Student: Here is the target, a putative Se/S carrier protein-like domain-containing protein from Clostridiaceae: MEEYVFITFDSTNFALQAEDYLKKNNFSVTIIPTPREVTQSCGLSIRLNSAGIDEVKEIIGTQKIKIKSIYFLKKENGFKKIEEVKLS

And here is the starting antibody Fv: VH: EVQLVESGGGLVKPGGSLKLSCAASGFTFSNYIMSWVRQSPEKRLEWVATILGSGSSTYYPDSVKGRFTISRDNAKNTLYLQMSSLRSDDTAIYYCTRDRGPDGGLEYWGQGTILTVSS VL: DIVVTQSPKFMSTSAGDRVSITCKARQDISVIMNWYQQKPGQSPKLLIYRDSNRNTGVPDRFTGSGSGTDFTLTISSVQSEDVADYFCQQDRYLPLTFGAGTKLELK

Where do they meet?

Tutor: The heavy chain covers a helical stretch of the target, including Leu16, Gln17, Glu19, Asp20, Lys23 and Lys24. The light chain reaches target Thr12, Phe14 and the loop around Cys42. Numbering runs sequentially along each chain. All structures and outcomes here come from computed predictions rather than measurements. Each mutant is compared with the parent, the best design so far.

Student: Is heavy-chain Asp103Glu/light-chain Asp91Glu better, worse or a tie?

Tutor: A predicted tie, so the parent stays. Heavy-chain 103, in CDR-H3, only grazes the target with either acid. Light-chain 91, in CDR-L3, keeps its backbone hydrogen bond to target Thr12 and adds another, with no evident benefit.

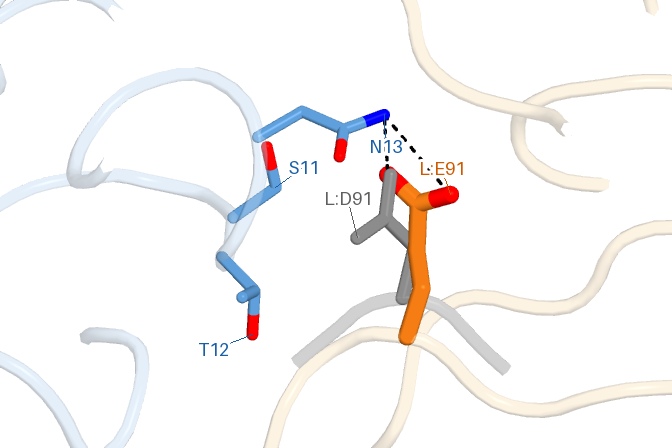
Light-chain Asp91Glu beside target Ser11, Thr12 and Asn13, with the old side chain gray, the new one orange and target residues blue. Only one of the repeated predictions is pictured each time, with dashes for its possible hydrogen bonds; only those that persist from model to model count as bonds in the text.

Student: Could heavy-chain Tyr59Phe/light-chain Leu96Met give a tighter hold?

Tutor: No, the predicted hold is looser. In the parent, heavy-chain Tyr59 of CDR-H2 lies against target Leu16 and hydrogen-bonds to Glu19, while light-chain Leu96 touches target Thr12. Phenylalanine lacks the hydroxyl for that bond, which may matter, but the mutant cannot be placed reliably and either substitution could be responsible.

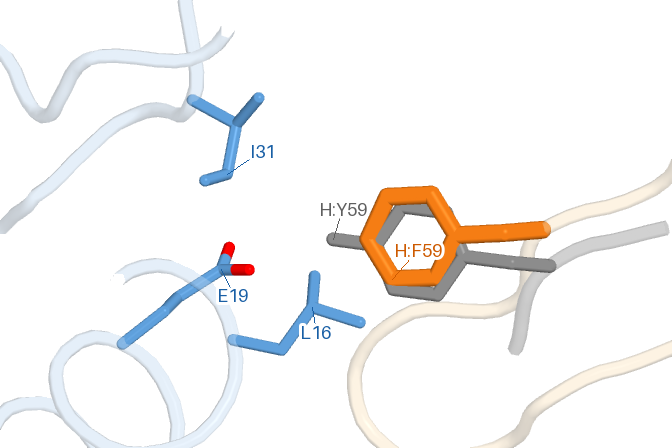
Heavy-chain Tyr59Phe with target Leu16, Glu19 and Ile31.

Student: True or false: heavy-chain Asn31Tyr/light-chain Arg92Leu binds less tightly than the parent.

Tutor: False; predicted binding is roughly equal. Heavy-chain 31, in CDR-H1, merely brushes target Lys24 either way. In CDR-L3, leucine reproduces arginine's backbone bonds to target Thr12 and Gly43 and its packing against Ser41 and Cys42, suggesting that arginine's charge contributes little here.

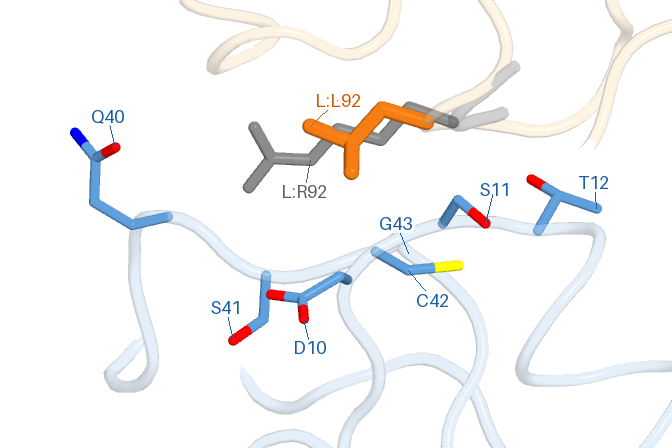
Light-chain Arg92Leu with target Thr12, Ser41, Cys42 and Gly43.

Student: Suppose I claim that light-chain Ile32Phe/Arg92Lys and the parent bind about equally.

Tutor: False; the mutant is predicted to bind far better and becomes the parent. In CDR-L1, Ile32 hardly reaches target Asp10 and Ser11, whereas Phe32 rests against both and against Phe14. Light-chain Lys92 gives up arginine's contacts with target Ser41, Cys42 and Gly43, but hydrogen-bonds to the backbone of Asp10 and Gln40 and stays bonded to Thr12.

Student: What might explain that?

Tutor: The broad ring plausibly covers surface that isoleucine leaves exposed, and lysine's amine suits backbone carbonyls, though their contributions cannot be separated. Neighbors shift too: heavy-chain Pro102 gains target Gln17 and light-chain Tyr93 gains Cys42, while light-chain Arg50 leaves target Phe14, and light-chain Tyr93 and Leu96 lose contacts with Thr12.

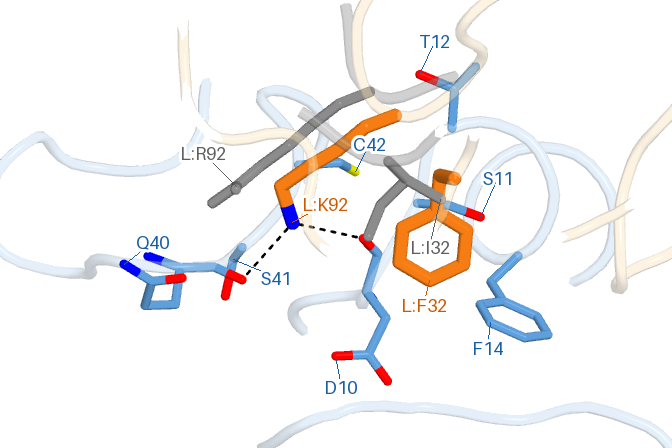
Light-chain Ile32Phe/Arg92Lys with target Asp10, Ser11, Thr12, Phe14 and Gln40.

Student: Would heavy-chain Gly53Ser make a stronger or weaker binder?

Tutor: Stronger, by prediction, and it is carried forward. In CDR-H2, glycine offers only a backbone bond to target Asp20. Serine keeps it and adds side-chain bonds to Asp20 and Lys24, probably because a hydroxyl can both donate and accept. Heavy-chain Ser54 and Ser30 lose their bonds to those residues, but heavy-chain Ile33 now touches target Asp20 and light-chain Asp91 bonds to target Asn13.

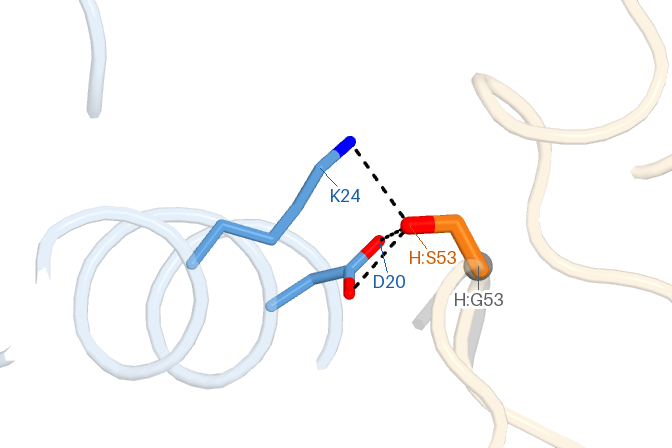
Heavy-chain Gly53Ser with target Asp20 and Lys24.

Student: How would you tag heavy-chain Asn31Asp/light-chain Asp91Glu: better, worse or tie?

Tutor: A tie in the predictions. Heavy-chain 31 still only skims target Lys24. Light-chain Glu91 retains the backbone bond to target Thr12 but loses the bond to Asn13, which the backbone of heavy-chain Pro102 picks up, perhaps in compensation.

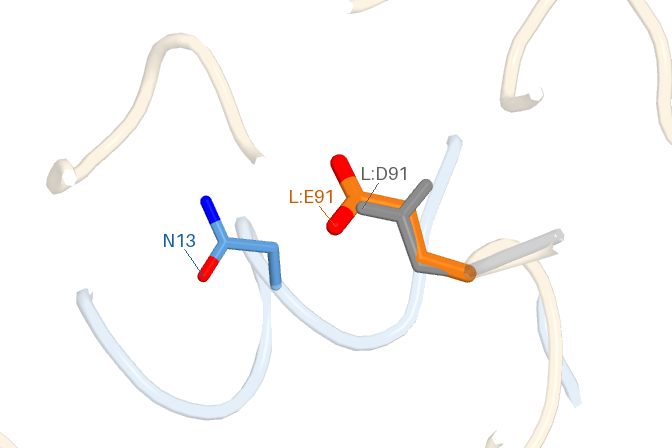
Light-chain Asp91Glu beside target Asn13.

Student: Could heavy-chain Leu52Phe/light-chain Phe32Ser tighten the hold?

Tutor: No, a far looser hold is expected, and no dependable pose emerges. In the parent, heavy-chain Leu52 nestles against target Leu16, Glu19 and Asp20, and light-chain Phe32 covers target Asp10, Ser11 and Phe14. A ring might crowd the first site, and serine might leave the second bare.

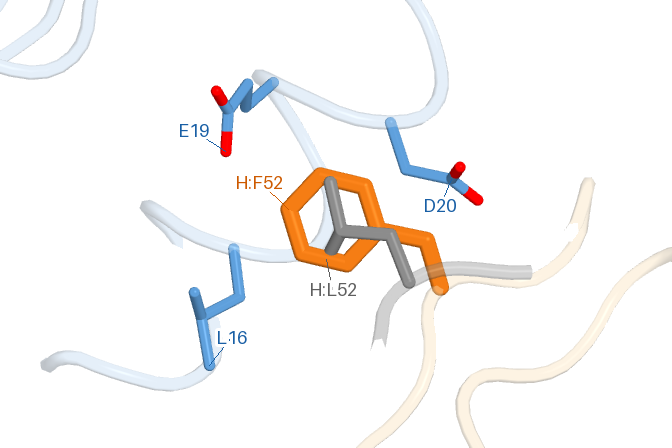
Heavy-chain Leu52Phe with target Leu16, Glu19 and Asp20.

Student: True or false: heavy-chain Asn31Asp alone binds less tightly than the parent.

Tutor: False; computed binding is about the same. An acid near target Lys24 could in principle form a salt bridge, but aspartate, like asparagine, makes only glancing contact.

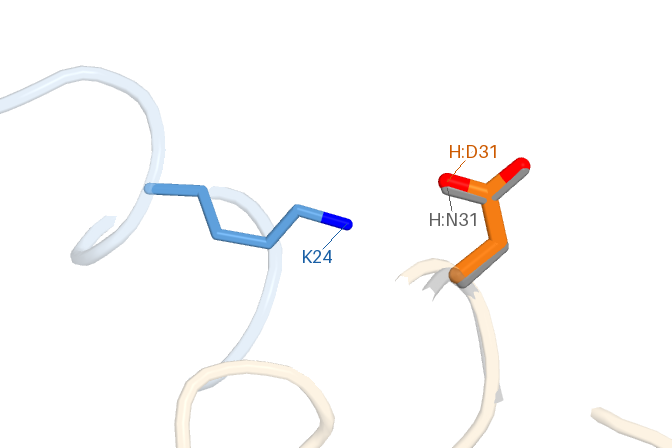
Heavy-chain Asn31Asp beside target Lys24.

Student: My claim is that heavy-chain Ser56Gly/Tyr59His and the parent bind about equally. True or false?

Tutor: False; predicted binding is far worse. Heavy-chain 56 stays at the fringe of target Lys23, and histidine preserves tyrosine's packing on target Leu16 and its bond to Glu19. Heavy-chain Ser57 does lose its bond to target Lys23. Glycine may loosen CDR-H2, or the smaller ring may fit less well, but the contacts hardly explain so large a drop.

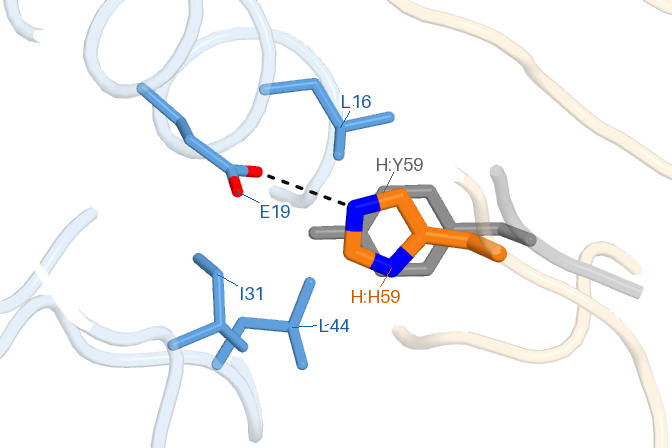
Heavy-chain Tyr59His with target Leu16, Glu19, Ile31 and Leu44.

Student: Would you call heavy-chain Pro102Gly a stronger or weaker binder?

Tutor: Neither; it is modelled as comparable. Proline in CDR-H3 leans on target Phe14 and Gln17, while glycine only grazes them and Asn13. That packing appears dispensable.

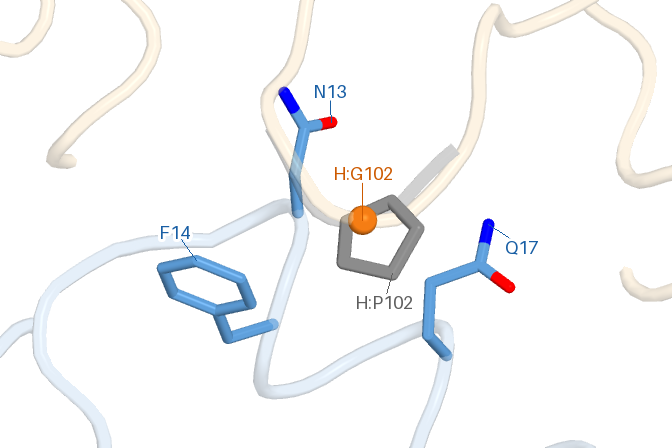
Heavy-chain Pro102Gly with target Asn13, Phe14 and Gln17.

Student: Better, worse or tie for heavy-chain Tyr59Trp?

Tutor: Far worse, as predicted binding goes. Tryptophan keeps target Leu16 and reaches Ile31 and Leu44, but loses the bond to Glu19. Target Asn13 also trades light-chain Asp91 for heavy-chain Pro102. This lone substitution suggests that more hydrophobic contact cannot replace tyrosine's particular combination of shape and hydroxyl.

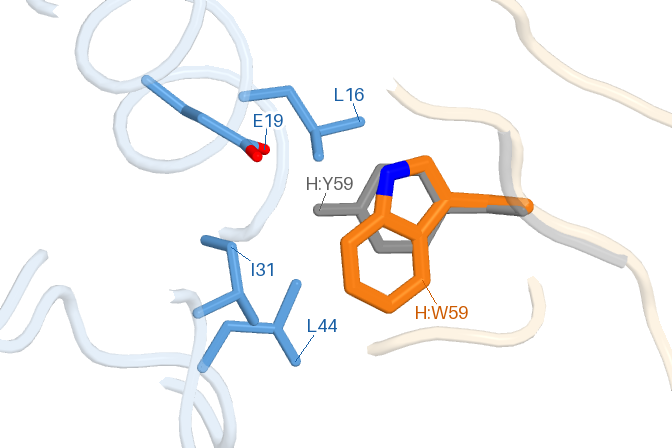
Heavy-chain Tyr59Trp with target Leu16, Glu19, Ile31 and Leu44.

Student: Could heavy-chain Pro102Lys/Asp103Leu give a tighter hold?

Tutor: No, the predicted hold stays similar. Lysine keeps proline's contact with target Phe14, drops Gln17 and bonds to the backbone of Gln63. Leucine makes no lasting contact where aspartate had brushed target Phe14. This part of CDR-H3 seems to tolerate very different chemistry.

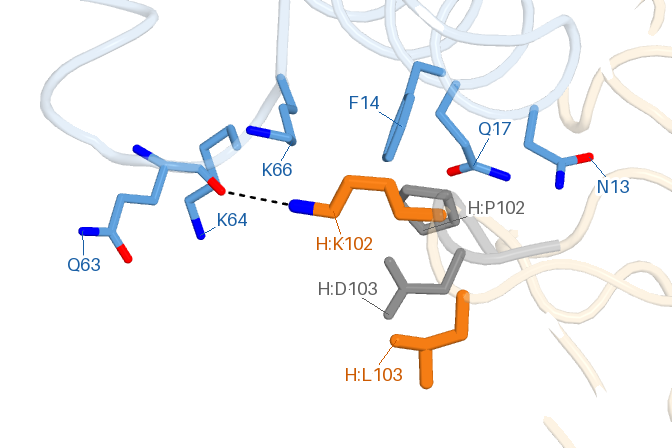
Heavy-chain Pro102Lys/Asp103Leu with target Asn13, Phe14, Gln17 and Gln63.

Student: True or false: heavy-chain Leu52Val/Tyr59Val binds less tightly than the parent.

Tutor: True, far less tightly in the predictions. Heavy-chain Val52 still meets target Leu16 and Asp20 but misses Glu19. Heavy-chain Val59 scarcely reaches target Leu16 and cannot bond to Glu19. Heavy-chain Ile33 and Ser57 lose target Asp20 and Lys23 respectively, and a bond to target Thr12 passes from light-chain 92 to 91. Together, the shorter side chains probably leave the helix poorly covered.

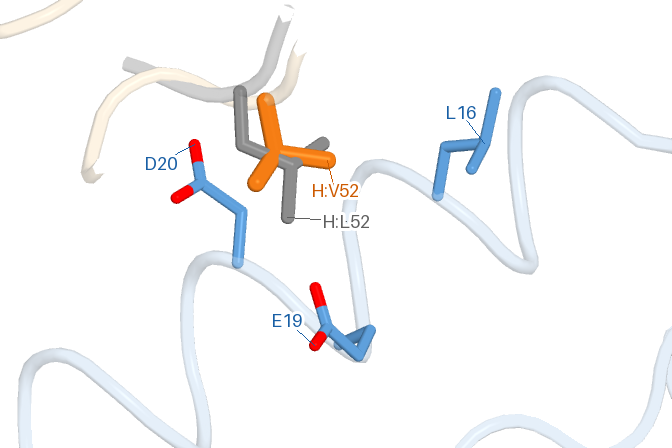
Heavy-chain Leu52Val with target Leu16, Glu19 and Asp20.

Student: Now I claim that light-chain Asp91Glu alone binds about as well as the parent.

Tutor: True, they are computed to bind about equally. The backbone bond to target Thr12 survives, and target Asn13 again switches from this side chain to heavy-chain Pro102. A backbone contact should be fairly indifferent to the acid's length.

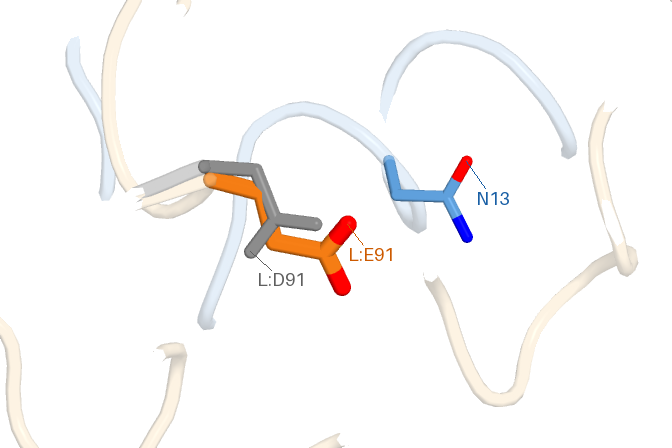
Light-chain Asp91Glu beside target Asn13.

Student: Would heavy-chain Asp103Glu alone be stronger or weaker?

Tutor: Neither; expected binding is comparable. Aspartate skims target Phe14, and the longer glutamate skims Asn13 as well, without forming a firm contact.

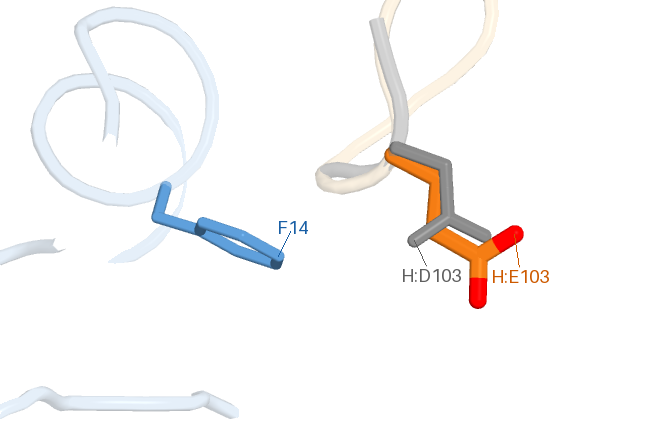
Heavy-chain Asp103Glu beside target Phe14.

Student: Which tag fits heavy-chain Gly104Ser/light-chain Leu94Asn: better, worse or tie?

Tutor: Worse, by prediction. Heavy-chain 104 remains marginal to target Asn13, and light-chain Asn94 keeps leucine's backbone bond and packing with target Thr12. The losses lie elsewhere: heavy-chain Pro102 leaves target Phe14 and Gln17, and light-chain Asp91 releases target Asn13. Similar losses are tolerated in other mutants, so the contacts leave the cause unclear.

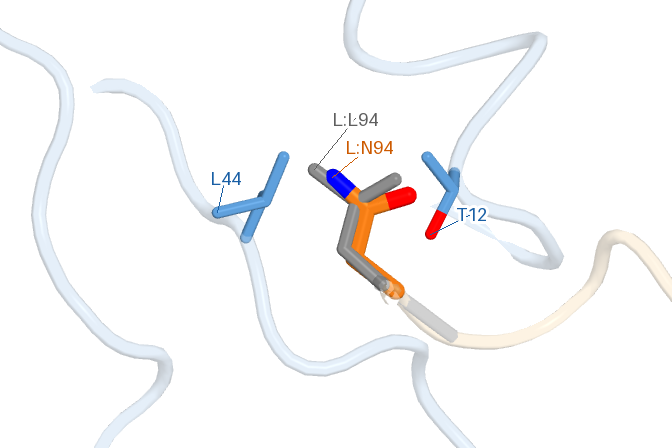
Light-chain Leu94Asn with target Thr12 and Leu44.

Student: Could heavy-chain Ser53Tyr/light-chain Phe32Ser hold the target more tightly?

Tutor: No, the modelled hold is far looser, with no trustworthy placement. Tyrosine may be too bulky where heavy-chain Ser53 bonds to target Asp20 and Lys24, and the light chain loses the ring that covers target Phe14. Both mutants containing Phe32Ser fare poorly, but neither isolates it.

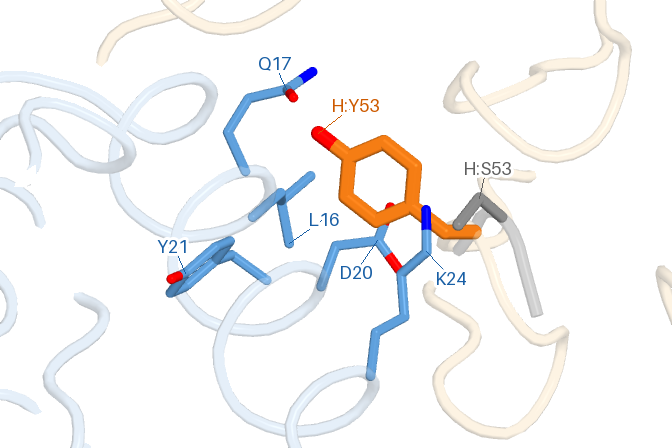
Heavy-chain Ser53Tyr, laid onto the parent's pose, with target Leu16, Gln17, Asp20, Tyr21 and Lys24.

Student: True or false: heavy-chain Ser53Val/light-chain Leu94Tyr binds less tightly than the parent.

Tutor: True; predicted binding is far weaker, and the pose is again uncertain. Valine lacks the hydroxyl that serine offers target Asp20 and Lys24, while tyrosine might crowd target Thr12, where light-chain Leu94 packs and makes a backbone bond. Either could be the cause.

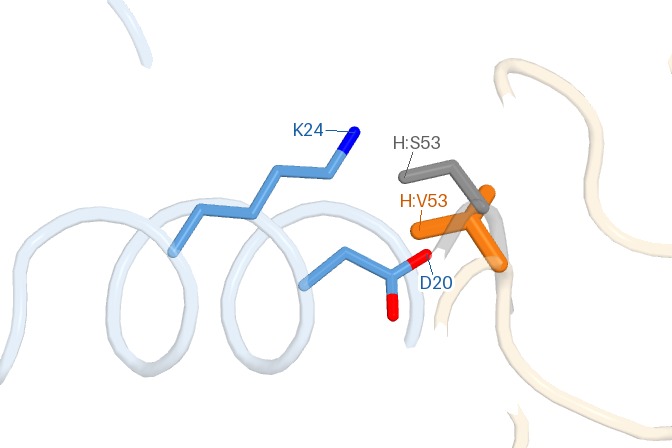
Heavy-chain Ser53Val with target Asp20 and Lys24.

Student: Which design is best overall?

Tutor: The one carrying light-chain Ile32Phe/Arg92Lys and heavy-chain Gly53Ser. It is predicted to bind far better than the start, with moderate confidence in its interface. Its sequence is: VH: EVQLVESGGGLVKPGGSLKLSCAASGFTFSNYIMSWVRQSPEKRLEWVATILSSGSSTYYPDSVKGRFTISRDNAKNTLYLQMSSLRSDDTAIYYCTRDRGPDGGLEYWGQGTILTVSS VL: DIVVTQSPKFMSTSAGDRVSITCKARQDISVFMNWYQQKPGQSPKLLIYRDSNRNTGVPDRFTGSGSGTDFTLTISSVQSEDVADYFCQQDKYLPLTFGAGTKLELK

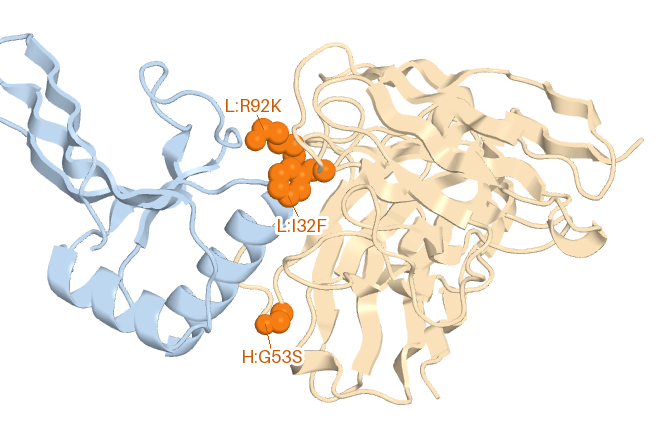
The final complex, with the target pale blue, the binder pale orange and side chains that differ from the start as orange spheres.

Student: So what does this target want from a binder?

Tutor: Along the helix, the predictions favor a small hydroxyl at heavy-chain 53 for target Asp20 and Lys24, and tyrosine at heavy-chain 59 for target Leu16 and Glu19. Heavy-chain Ile33 and Leu52 supply aliphatic packing around target Leu16, while heavy-chain Ser57 and Asp99 bond to the helix's polar side chains.

On the light chain, they favor an aromatic ring at 32 against target Phe14 together with lysine at 92 reaching the target's loop backbone. Light-chain 91, 92 and 94 hold target Thr12 largely through backbone bonds.

The substitutions at heavy-chain 31, 102 and 103 and light-chain 91 make little predicted difference. The clearest thing to avoid is tryptophan at heavy-chain 59. On evidence from paired substitutions only, the predictions also discourage other replacements there, resizing heavy-chain Leu52, bulky or nonpolar residues at heavy-chain 53, shrinking light-chain Phe32 and replacing light-chain Leu94.